# Reshaping a nanobody against a Verrucomicrobiota DUF3047 protein

Target, a DUF3047 domain-containing protein or one domain of it: MILRPKALPALFLSLAWTANGLAAAEGFRMDFLWKTDRKEERLSLLRRGPYIRIDQPAALFSLIYNTELQSFLGLEHLDAHFWSFDWPTIHANAEKNRENGWRLRSDPFPEDPTLIPFTPSTSSPPPRAPVFHDLARFTWVRDPGPEGRWTGRAKEAEEAVVITFPMNGDCRALWLSTVQELKVLSQIFHFLLGREAWPESALAVWLSFPEDSGMPRDISWRKTGGEAGSLRLIAEQWTDPPSSLFTAPKDYQREDLEEIEGFLPQ

Starting nanobody (VHH): DVQLQASGGGSVQAGGSLRLSCVASQNIRTFLFMGWYRQVPGSQRERVALINEYVTKYAGSVEGRFTISRDNAKNSIYLQMNNLKPEDSAVYYCRARSGGDYWGQGTQVTVSS

The two are predicted to dock like this:
Amino acid sequence: MILRPKALPALFLSLAWTANGLAAAEGFRMDFLWKTDRKEERLSLLRRGPYIRIDQPAALFSLIYNTELQSFLGLEHLDAHFWSFDWPTIHANAEKNRENGWRLRSDPFPEDPTLIPFTPSTSSPPPRAPVFHDLARFTWVRDPGPEGRWTGRAKEAEEAVVITFPMNGDCRALWLSTVQELKVLSQIFHFLLGREAWPESALAVWLSFPEDSGMPRDISWRKTGGEAGSLRLIAEQWTDPPSSLFTAPKDYQREDLEEIEGFLPQ
Amino acid sequence: DVQLQASGGGSVQAGGSLRLSCVASQNIRTFLFMGWYRQVPGSQRERVALINEYVTKYAGSVEGRFTISRDNAKNSIYLQMNNLKPEDSAVYYCRARSGGDYWGQGTQVTVSS
């Protein structure tokens, strides 16, 4: 068994942290209100070190993502089950999935590894997931007025409107790195499910927004022929969430994935 | 750290009713779920009912007889138990899942024939 190096001593933990951003952020919890024409529900996004967690209470579901290994735990809270997979396993099974006649309209698993943006052929860990879409599609104009409002436009008359707030530089760096990992997560889930793993228009906003212009905290969007929606930040904490949130609970039982397209609950 | 205080247990004749309460030390809107579990000596705890802001679920053995509810203003959940049967006798525990897994102290329910 290879022992992982211990993290640096908790020299930068939230010891003596106070409001007003006195120290570097090491992790966070953000709670959002996600609205569409058909629903309104909370989503939570948590970060601790290399781990990201997403909670969807309306589905009694949580996802834990290890960004270093590109490995995932899905937590089904109703029945206390969990499942796991990783990018190397998905990559190794891609040819079997085609053999069985399953595929997306376009093949999101390119057979040419040079299409993978993180150069997987030179990595000691398994290759990172490919990036299939340009999610950074909005072009931004700051609206007149004092309130930090911006309008983004994309092709096909897609429009987003955001309200921003300033963000401490260390918090911003952690946030932007998390947005990049959500890009990877979204690509993997789009390939596997043909659906959004996160509100895709909100992710497109974050990926395209000018880095020095604040953080979009209130986002609304509409697409011609698509569903309008919004994502609003309703609470934030810039401290490490407990490490126990990033493992499968001991009372949960492992379940094998049955089919690649149905491995997350609908 | 979440503290849960369960209460409302007691003795009742078969066919009777009891109402259990559980008060949390923090805002229950942030929890993934809360629930009631019960345990008979020598057995594992079993889930009786589960609730969050969006969903309510029951064990088949209690569906139609028990009702779980929540009051966000009081940070509390309740279990209304009607038409009680001797097999409902157990220690009942409140559970919350959020930044960890939290359990209240048990409250005894005893149903006599």

The site combined a nonpolar stretch of the target (Pro57, Ala58, Leu60, His77 and Leu78) with charged residues such as Glu41, Arg42 and Asp251, and extended to Leu245 and Tyr252. Numbering runs sequentially along each chain and follows no antibody scheme. All structures and binding changes here came from a computational model that scored predicted interfaces, and none was measured.

## 1. Leu32 to Val

The binder's Leu32, in CDR1, rested against the target's His77. Replacing it with Val gave a large predicted loss relative to the starting design, and the model could not place the mutant reliably. Val is shorter and branches next to the backbone, so it may have fallen short of the target or disturbed the loop.

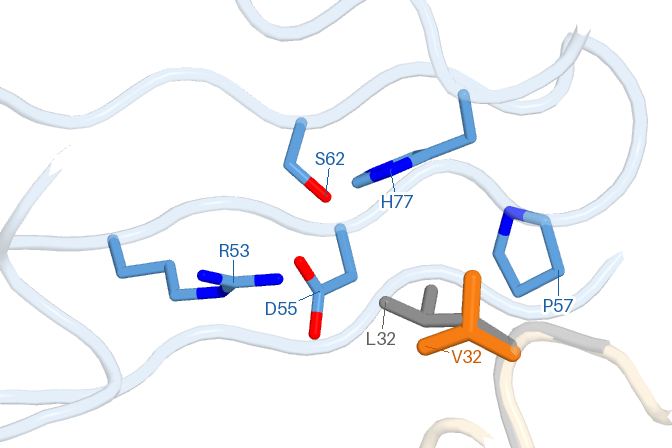
Leu32 to Val, overlaid on the earlier pose near target Asp55, Pro57 and His77, with the old side chain gray, the new one orange and target residues blue. Here and below, any dashes link polar atoms that lie close in one sampled model; the discussion ignores those that don't recur across predictions.

## 2. Ser98 to Val

In CDR3, Ser98 only grazed the target's Leu245. The Val mutant came out behind in the prediction. Its new side chain brushed the target's Arg29 instead, so the added hydrophobic surface apparently found no useful partner.

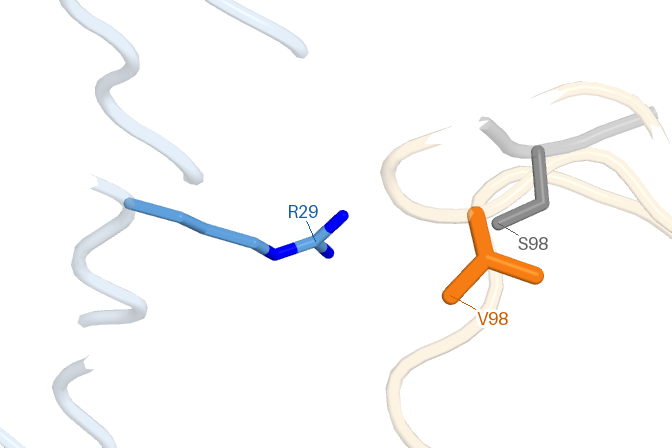
Ser98 to Val, with target Arg29.

## 3. Phe33 to Asp, Tyr54 to Gln and Val55 to Leu

Phe33 in CDR1 lay against the target's Leu60 and His77. In CDR2, Tyr54 covered target Glu41, Pro57 and Ala58 and hydrogen-bonded to the backbone of Arg42, while Val55 met target Leu60.

The mutant was far inferior by the score and had no dependable pose. Removing two aromatic rings and putting a charge beside a leucine probably undermined the packing, though the replacements could not be judged separately.

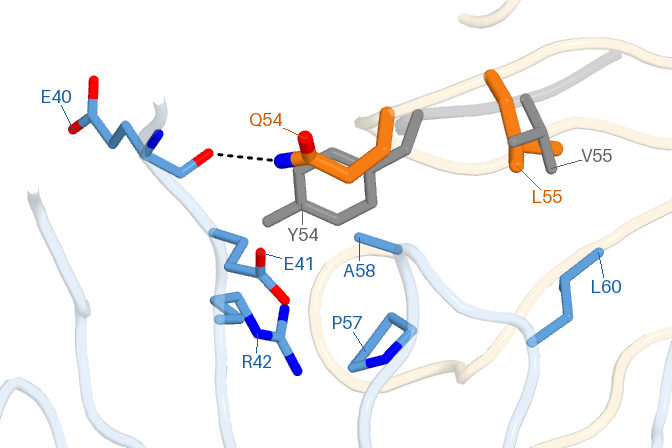
Tyr54 to Gln and Val55 to Leu, near target Glu41, Arg42, Pro57, Ala58 and Leu60.

## 4. Gly99 to Phe

Gly99 in CDR3 made glancing contact with the target's Pro242, Ser244 and Leu245. Phe here brought a predicted loss. The binding arrangement became uncertain, leaving no contacts to explain the result, and the starting nanobody remained the best design so far.

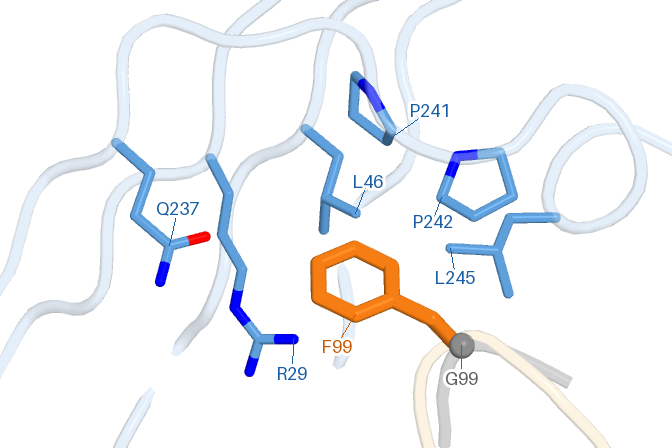
Gly99 to Phe, near target Arg29, Gln237, Pro242 and Leu245.

## 5. Arg29 to Trp, Leu32 to Met and Gly99 to Tyr

The binder's Arg29, in CDR1, sat close to the like-charged Arg42 of the target. Leu32 touched target His77, and Gly99 skimmed the surface around target Leu245. The mutant came out ahead in the prediction and became the best design so far, carrying all three replacements forward.

Trp29 packed against target Asp31, Arg42 and Ile234, and its backbone hydrogen-bonded to Arg42. Met32 kept target His77 while also reaching Asp55, Pro57 and Leu60, and Tyr99 settled on target Leu245. Broader packing was a plausible cause, with the long, flexible Met suited to an uneven surface, but this mutant could not divide the credit.

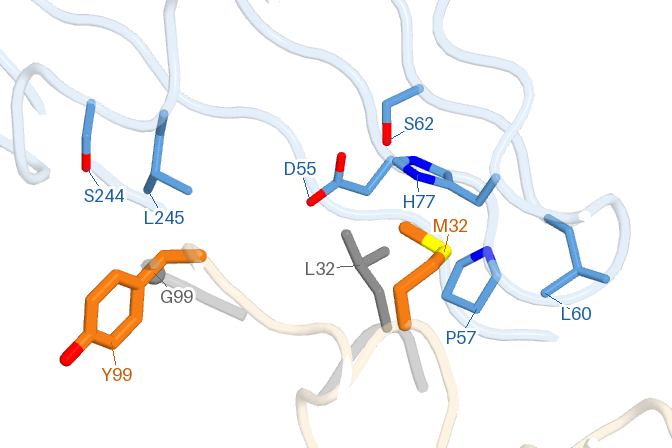
Leu32 to Met and Gly99 to Tyr, with target Asp55, Pro57, Leu60, His77 and Leu245.

## 6. Lys57 to Asn

Lys57 in CDR2 leaned on the target's Leu78. With Asn, the mutant was about level by the score and was not kept. Asn57 still touched that leucine, and the binder's Leu50 traded target Leu60 for Leu78. The lysine's length and charge both seemed dispensable.

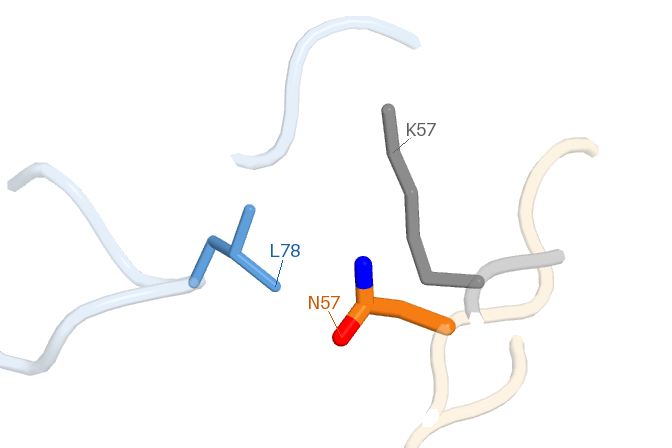
Lys57 to Asn, beside target Leu78.

## 7. Trp29 to Arg

This reversal removed the ring lying on the target's Asp31, Arg42 and Ile234. The prediction was essentially unchanged, and Trp29 stayed in the best design so far.

The restored Arg made only faint contact with target Arg42. Trp's broad packing therefore seemed to count for little, which pointed to Met32, Tyr99 or both as the source of mutant 5's gain.

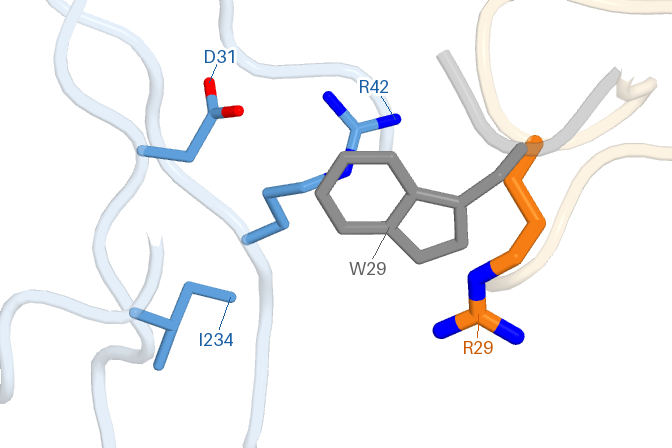
Trp29 to Arg, with target Asp31, Arg42 and Ile234.

## 8. Val55 to Asp, Arg97 to Asn and Asp101 to Leu

Val55 packed on the target's Leu60. In CDR3, Arg97 had started with a salt bridge to target Asp251 but now only brushed Pro249 and Tyr252, and Asp101 sat near the like-charged target Asp251. The combination fell far behind in the prediction.

Asn97 hydrogen-bonded to target Tyr252, and Leu101 packed on target Asp251 and Tyr252. However, the pose shifted: the binder's Asp55 had no lasting contact, Met32 and Leu50 left target Leu60, and Arg95 lost its salt bridge to target Asp251. Uncovering Leu60 may have outweighed the new contacts, with the charge at binder position 55 a suspect that was never tested alone.

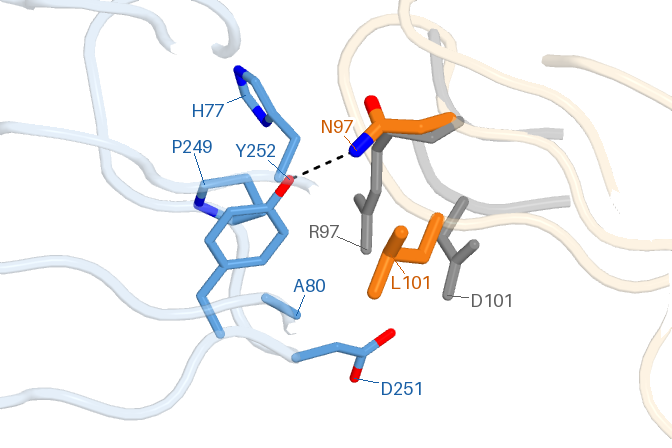
Arg97 to Asn and Asp101 to Leu, near target His77, Pro249, Asp251 and Tyr252.

## 9. Phe31 to Gln, Val55 to Ile and Lys57 to Tyr

Phe31 in CDR1 lightly touched the target's Arg42, while Val55 and Lys57 lay on target Leu60 and Leu78, respectively. This mutant was inferior by the score. Each new residue kept its predecessor's partner, although the binder's Leu50 lost target Leu60. Such similar contacts did not reveal which replacement was responsible.

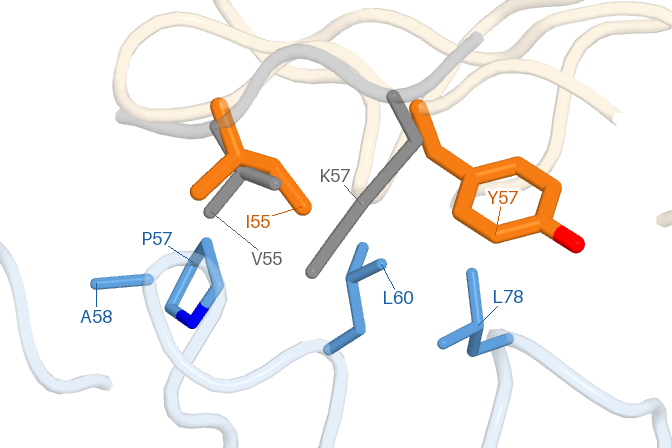
Val55 to Ile and Lys57 to Tyr, with target Pro57, Ala58, Leu60 and Leu78.

## 10. Lys57 to Tyr

Here Lys57, the neighbor of target Leu78, was replaced alone. The result was a predicted loss, so this replacement could have accounted for mutant 9's decline. Tyr57 still packed on target Leu78, and the contacts gave no explanation. Since Asn was tolerated, ring bulk seemed a likelier problem than the missing charge.

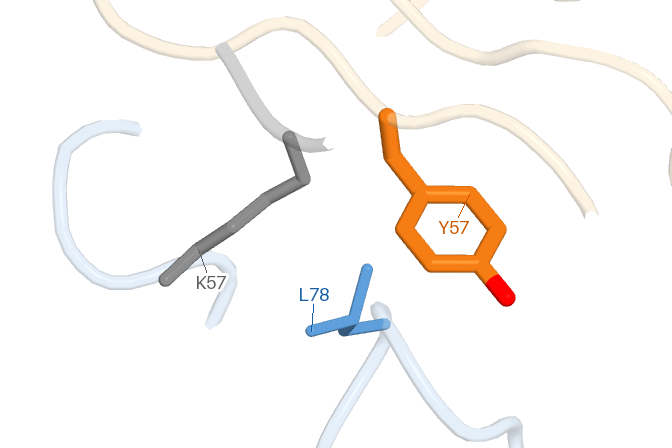
Lys57 to Tyr, beside target Leu78.

## 11. Tyr54 to Arg, Arg95 to Gln and Tyr99 to Trp

Tyr54 spanned the target's Glu41, Arg42, Pro57 and Ala58. In CDR3, Arg95 formed a salt bridge with target Asp251, and Tyr99 rested on target Leu245. Together the replacements caused a large predicted loss, and the model found no convincing pose. Losing the Tyr54 ring was a possible cause shared with mutant 3, but either CDR3 change could have contributed.

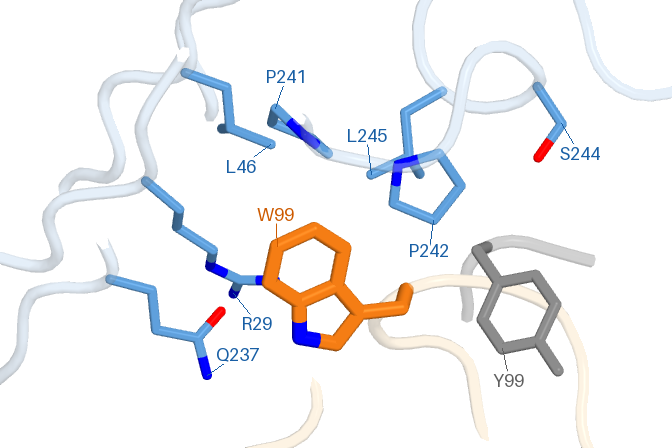
Tyr99 to Trp, near target Arg29, Gln237, Pro242 and Leu245.

## 12. Arg95 to Ile

Arg95 paired with the target's Asp251, which Ile cannot do. The mutant came out about even in the prediction and was not carried forward. Ile95 made no persistent contact, and the binder's Leu50 slipped off target Leu60. The salt bridge apparently added little, as is common when water competes for both charges.

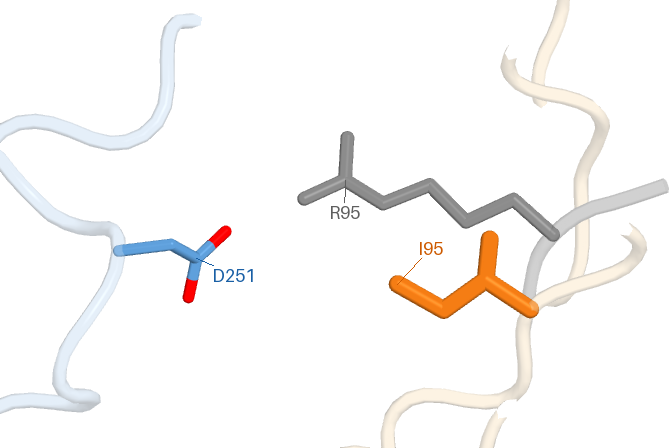
Arg95 to Ile, with target Asp251.

## 13. Tyr54 to Lys

This replacement isolated Tyr54, with its packing on target Glu41, Pro57 and Ala58 and its hydrogen bond to the Arg42 backbone. By the score, the mutant was far inferior.

Lys54 retained only target Ala58. The binder's Glu53 also lost its salt bridge to target Arg42, and Leu50 lost target Leu60. A flexible, charged chain probably could not substitute for a flat ring that both covered the proline and presented a hydroxyl. This strengthened the suspicion against position 54 in mutants 3 and 11.

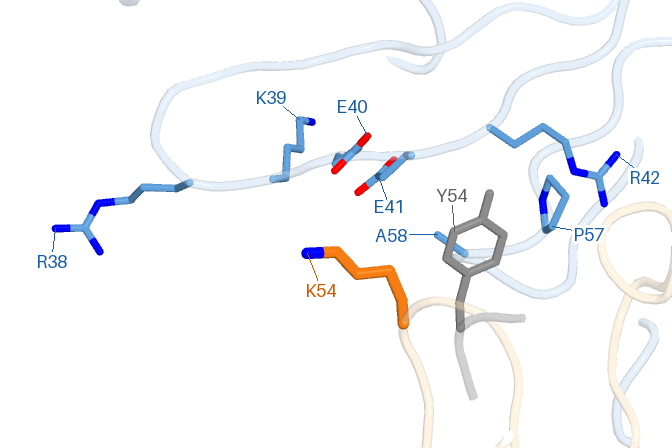
Tyr54 to Lys, near target Glu41, Arg42, Pro57 and Ala58.

## 14. Phe33 to Ser, Leu50 to Ile and Tyr54 to Thr

Phe33 and CDR2's Leu50 both lay on the nonpolar stretch around the target's Leu60 and His77, and Tyr54 covered the area around target Pro57. The mutant came out far behind in the prediction, without a trustworthy pose. Small polar side chains likely could not fill the space left by the rings. Losing Tyr54 might have been enough, so the other replacements remained unresolved.

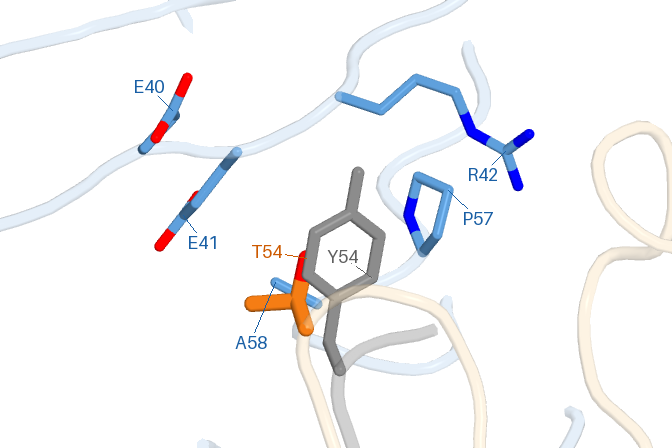
Tyr54 to Thr, near target Glu41, Arg42, Pro57 and Ala58.

## 15. Trp29 to Glu, Val55 to Leu and Tyr99 to Asp

Trp29 lay against target Asp31, Arg42 and Ile234, Val55 against target Leu60, and Tyr99 against target Leu245. Replacing them produced a predicted loss.

Glu29 merely grazed target Arg42 despite their opposite charges, Leu55 kept target Leu60, and Asp99 scarcely reached target Ser244 and Leu245. Since Trp29 had seemed dispensable, a short, charged residue at 99 was a reasonable but unproven suspect.

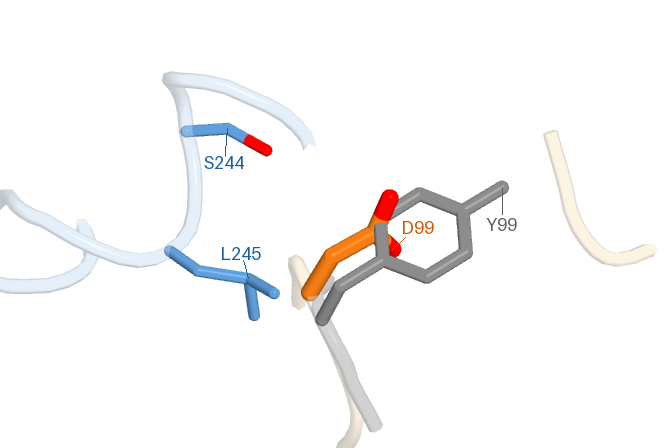
Tyr99 to Asp, with target Ser244 and Leu245.

## 16. Arg97 to Leu

Arg97 had only marginal contact with the target's Pro249 and Tyr252. The Leu mutant was superior by the score and became the best design so far.

Leu97 itself just brushed target Arg53 and His77. Elsewhere, the backbone of the binder's Thr30 gained a hydrogen bond to target Arg29. The binder's Trp29, Arg47 and Tyr99 stopped packing on target Asp31, Leu78 and Leu245, respectively, and Tyr99 now lay on target Arg29 and hydrogen-bonded to Gln237. The benefit was probably indirect, perhaps because removing a long, underused charged chain let the loops settle differently.

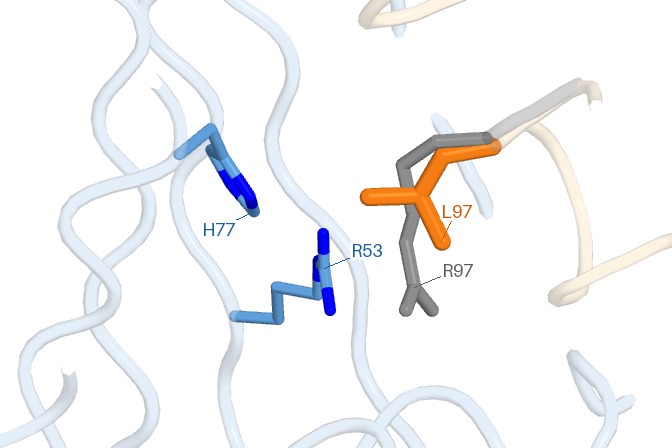
Arg97 to Leu, with the old binder overlaid on the new pose near target Arg53 and His77.

## The final design

Mutant 16 was the best overall: DVQLQASGGGSVQAGGSLRLSCVASQNIWTFMFMGWYRQVPGSQRERVALINEYVTKYAGSVEGRFTISRDNAKNSIYLQMNNLKPEDSAVYYCRALSYGDYWGQGTQVTVSS

It carried Arg29 to Trp, Leu32 to Met, Arg97 to Leu and Gly99 to Tyr. It came out far ahead of the start in the prediction, with a confidently modelled interface.

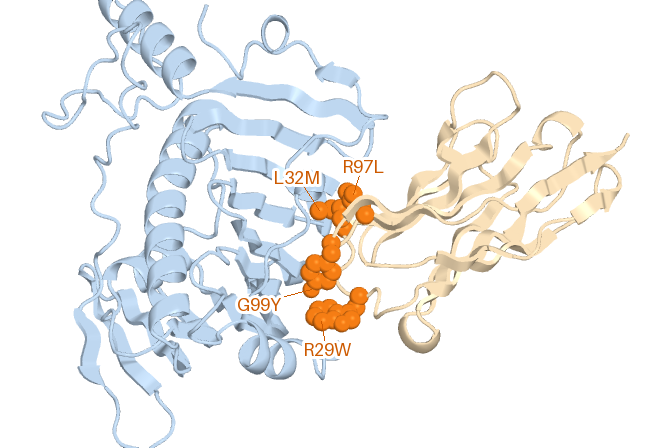
The final complex, with the target pale blue, the binder pale orange and side chains that differ from the start as orange spheres.

## What the target wants from a binder

The predictions favored covering the target's Pro57, Ala58, Leu60 and His77 with aromatic and hydrophobic side chains. Binder Tyr54 had the clearest support, as every mutant lacking it suffered a large predicted loss. Position 32 appeared to need a long hydrophobic chain, with Met in the best design and Val strongly disfavored. Phe33, Leu50 and Val55 completed this patch, though none was tested alone. Around it, binder Arg47 and Asn52 hydrogen-bonded to the target's backbone, and Glu53 paired with target Arg42.

In CDR3, the predictions preferred Leu to Arg at 97 and Ser to Val at 98. Tyr99 belonged to the improved designs, but Phe alone was a loss there, so a ring was not sufficient. Binder Trp29 and the Arg95 salt bridge looked optional, and position 57 accepted Lys or Asn. The changes to avoid were losing the ring at 54, shortening 32, putting a bulky Tyr at 57 and, more tentatively, placing acidic residues against the target's Leu60.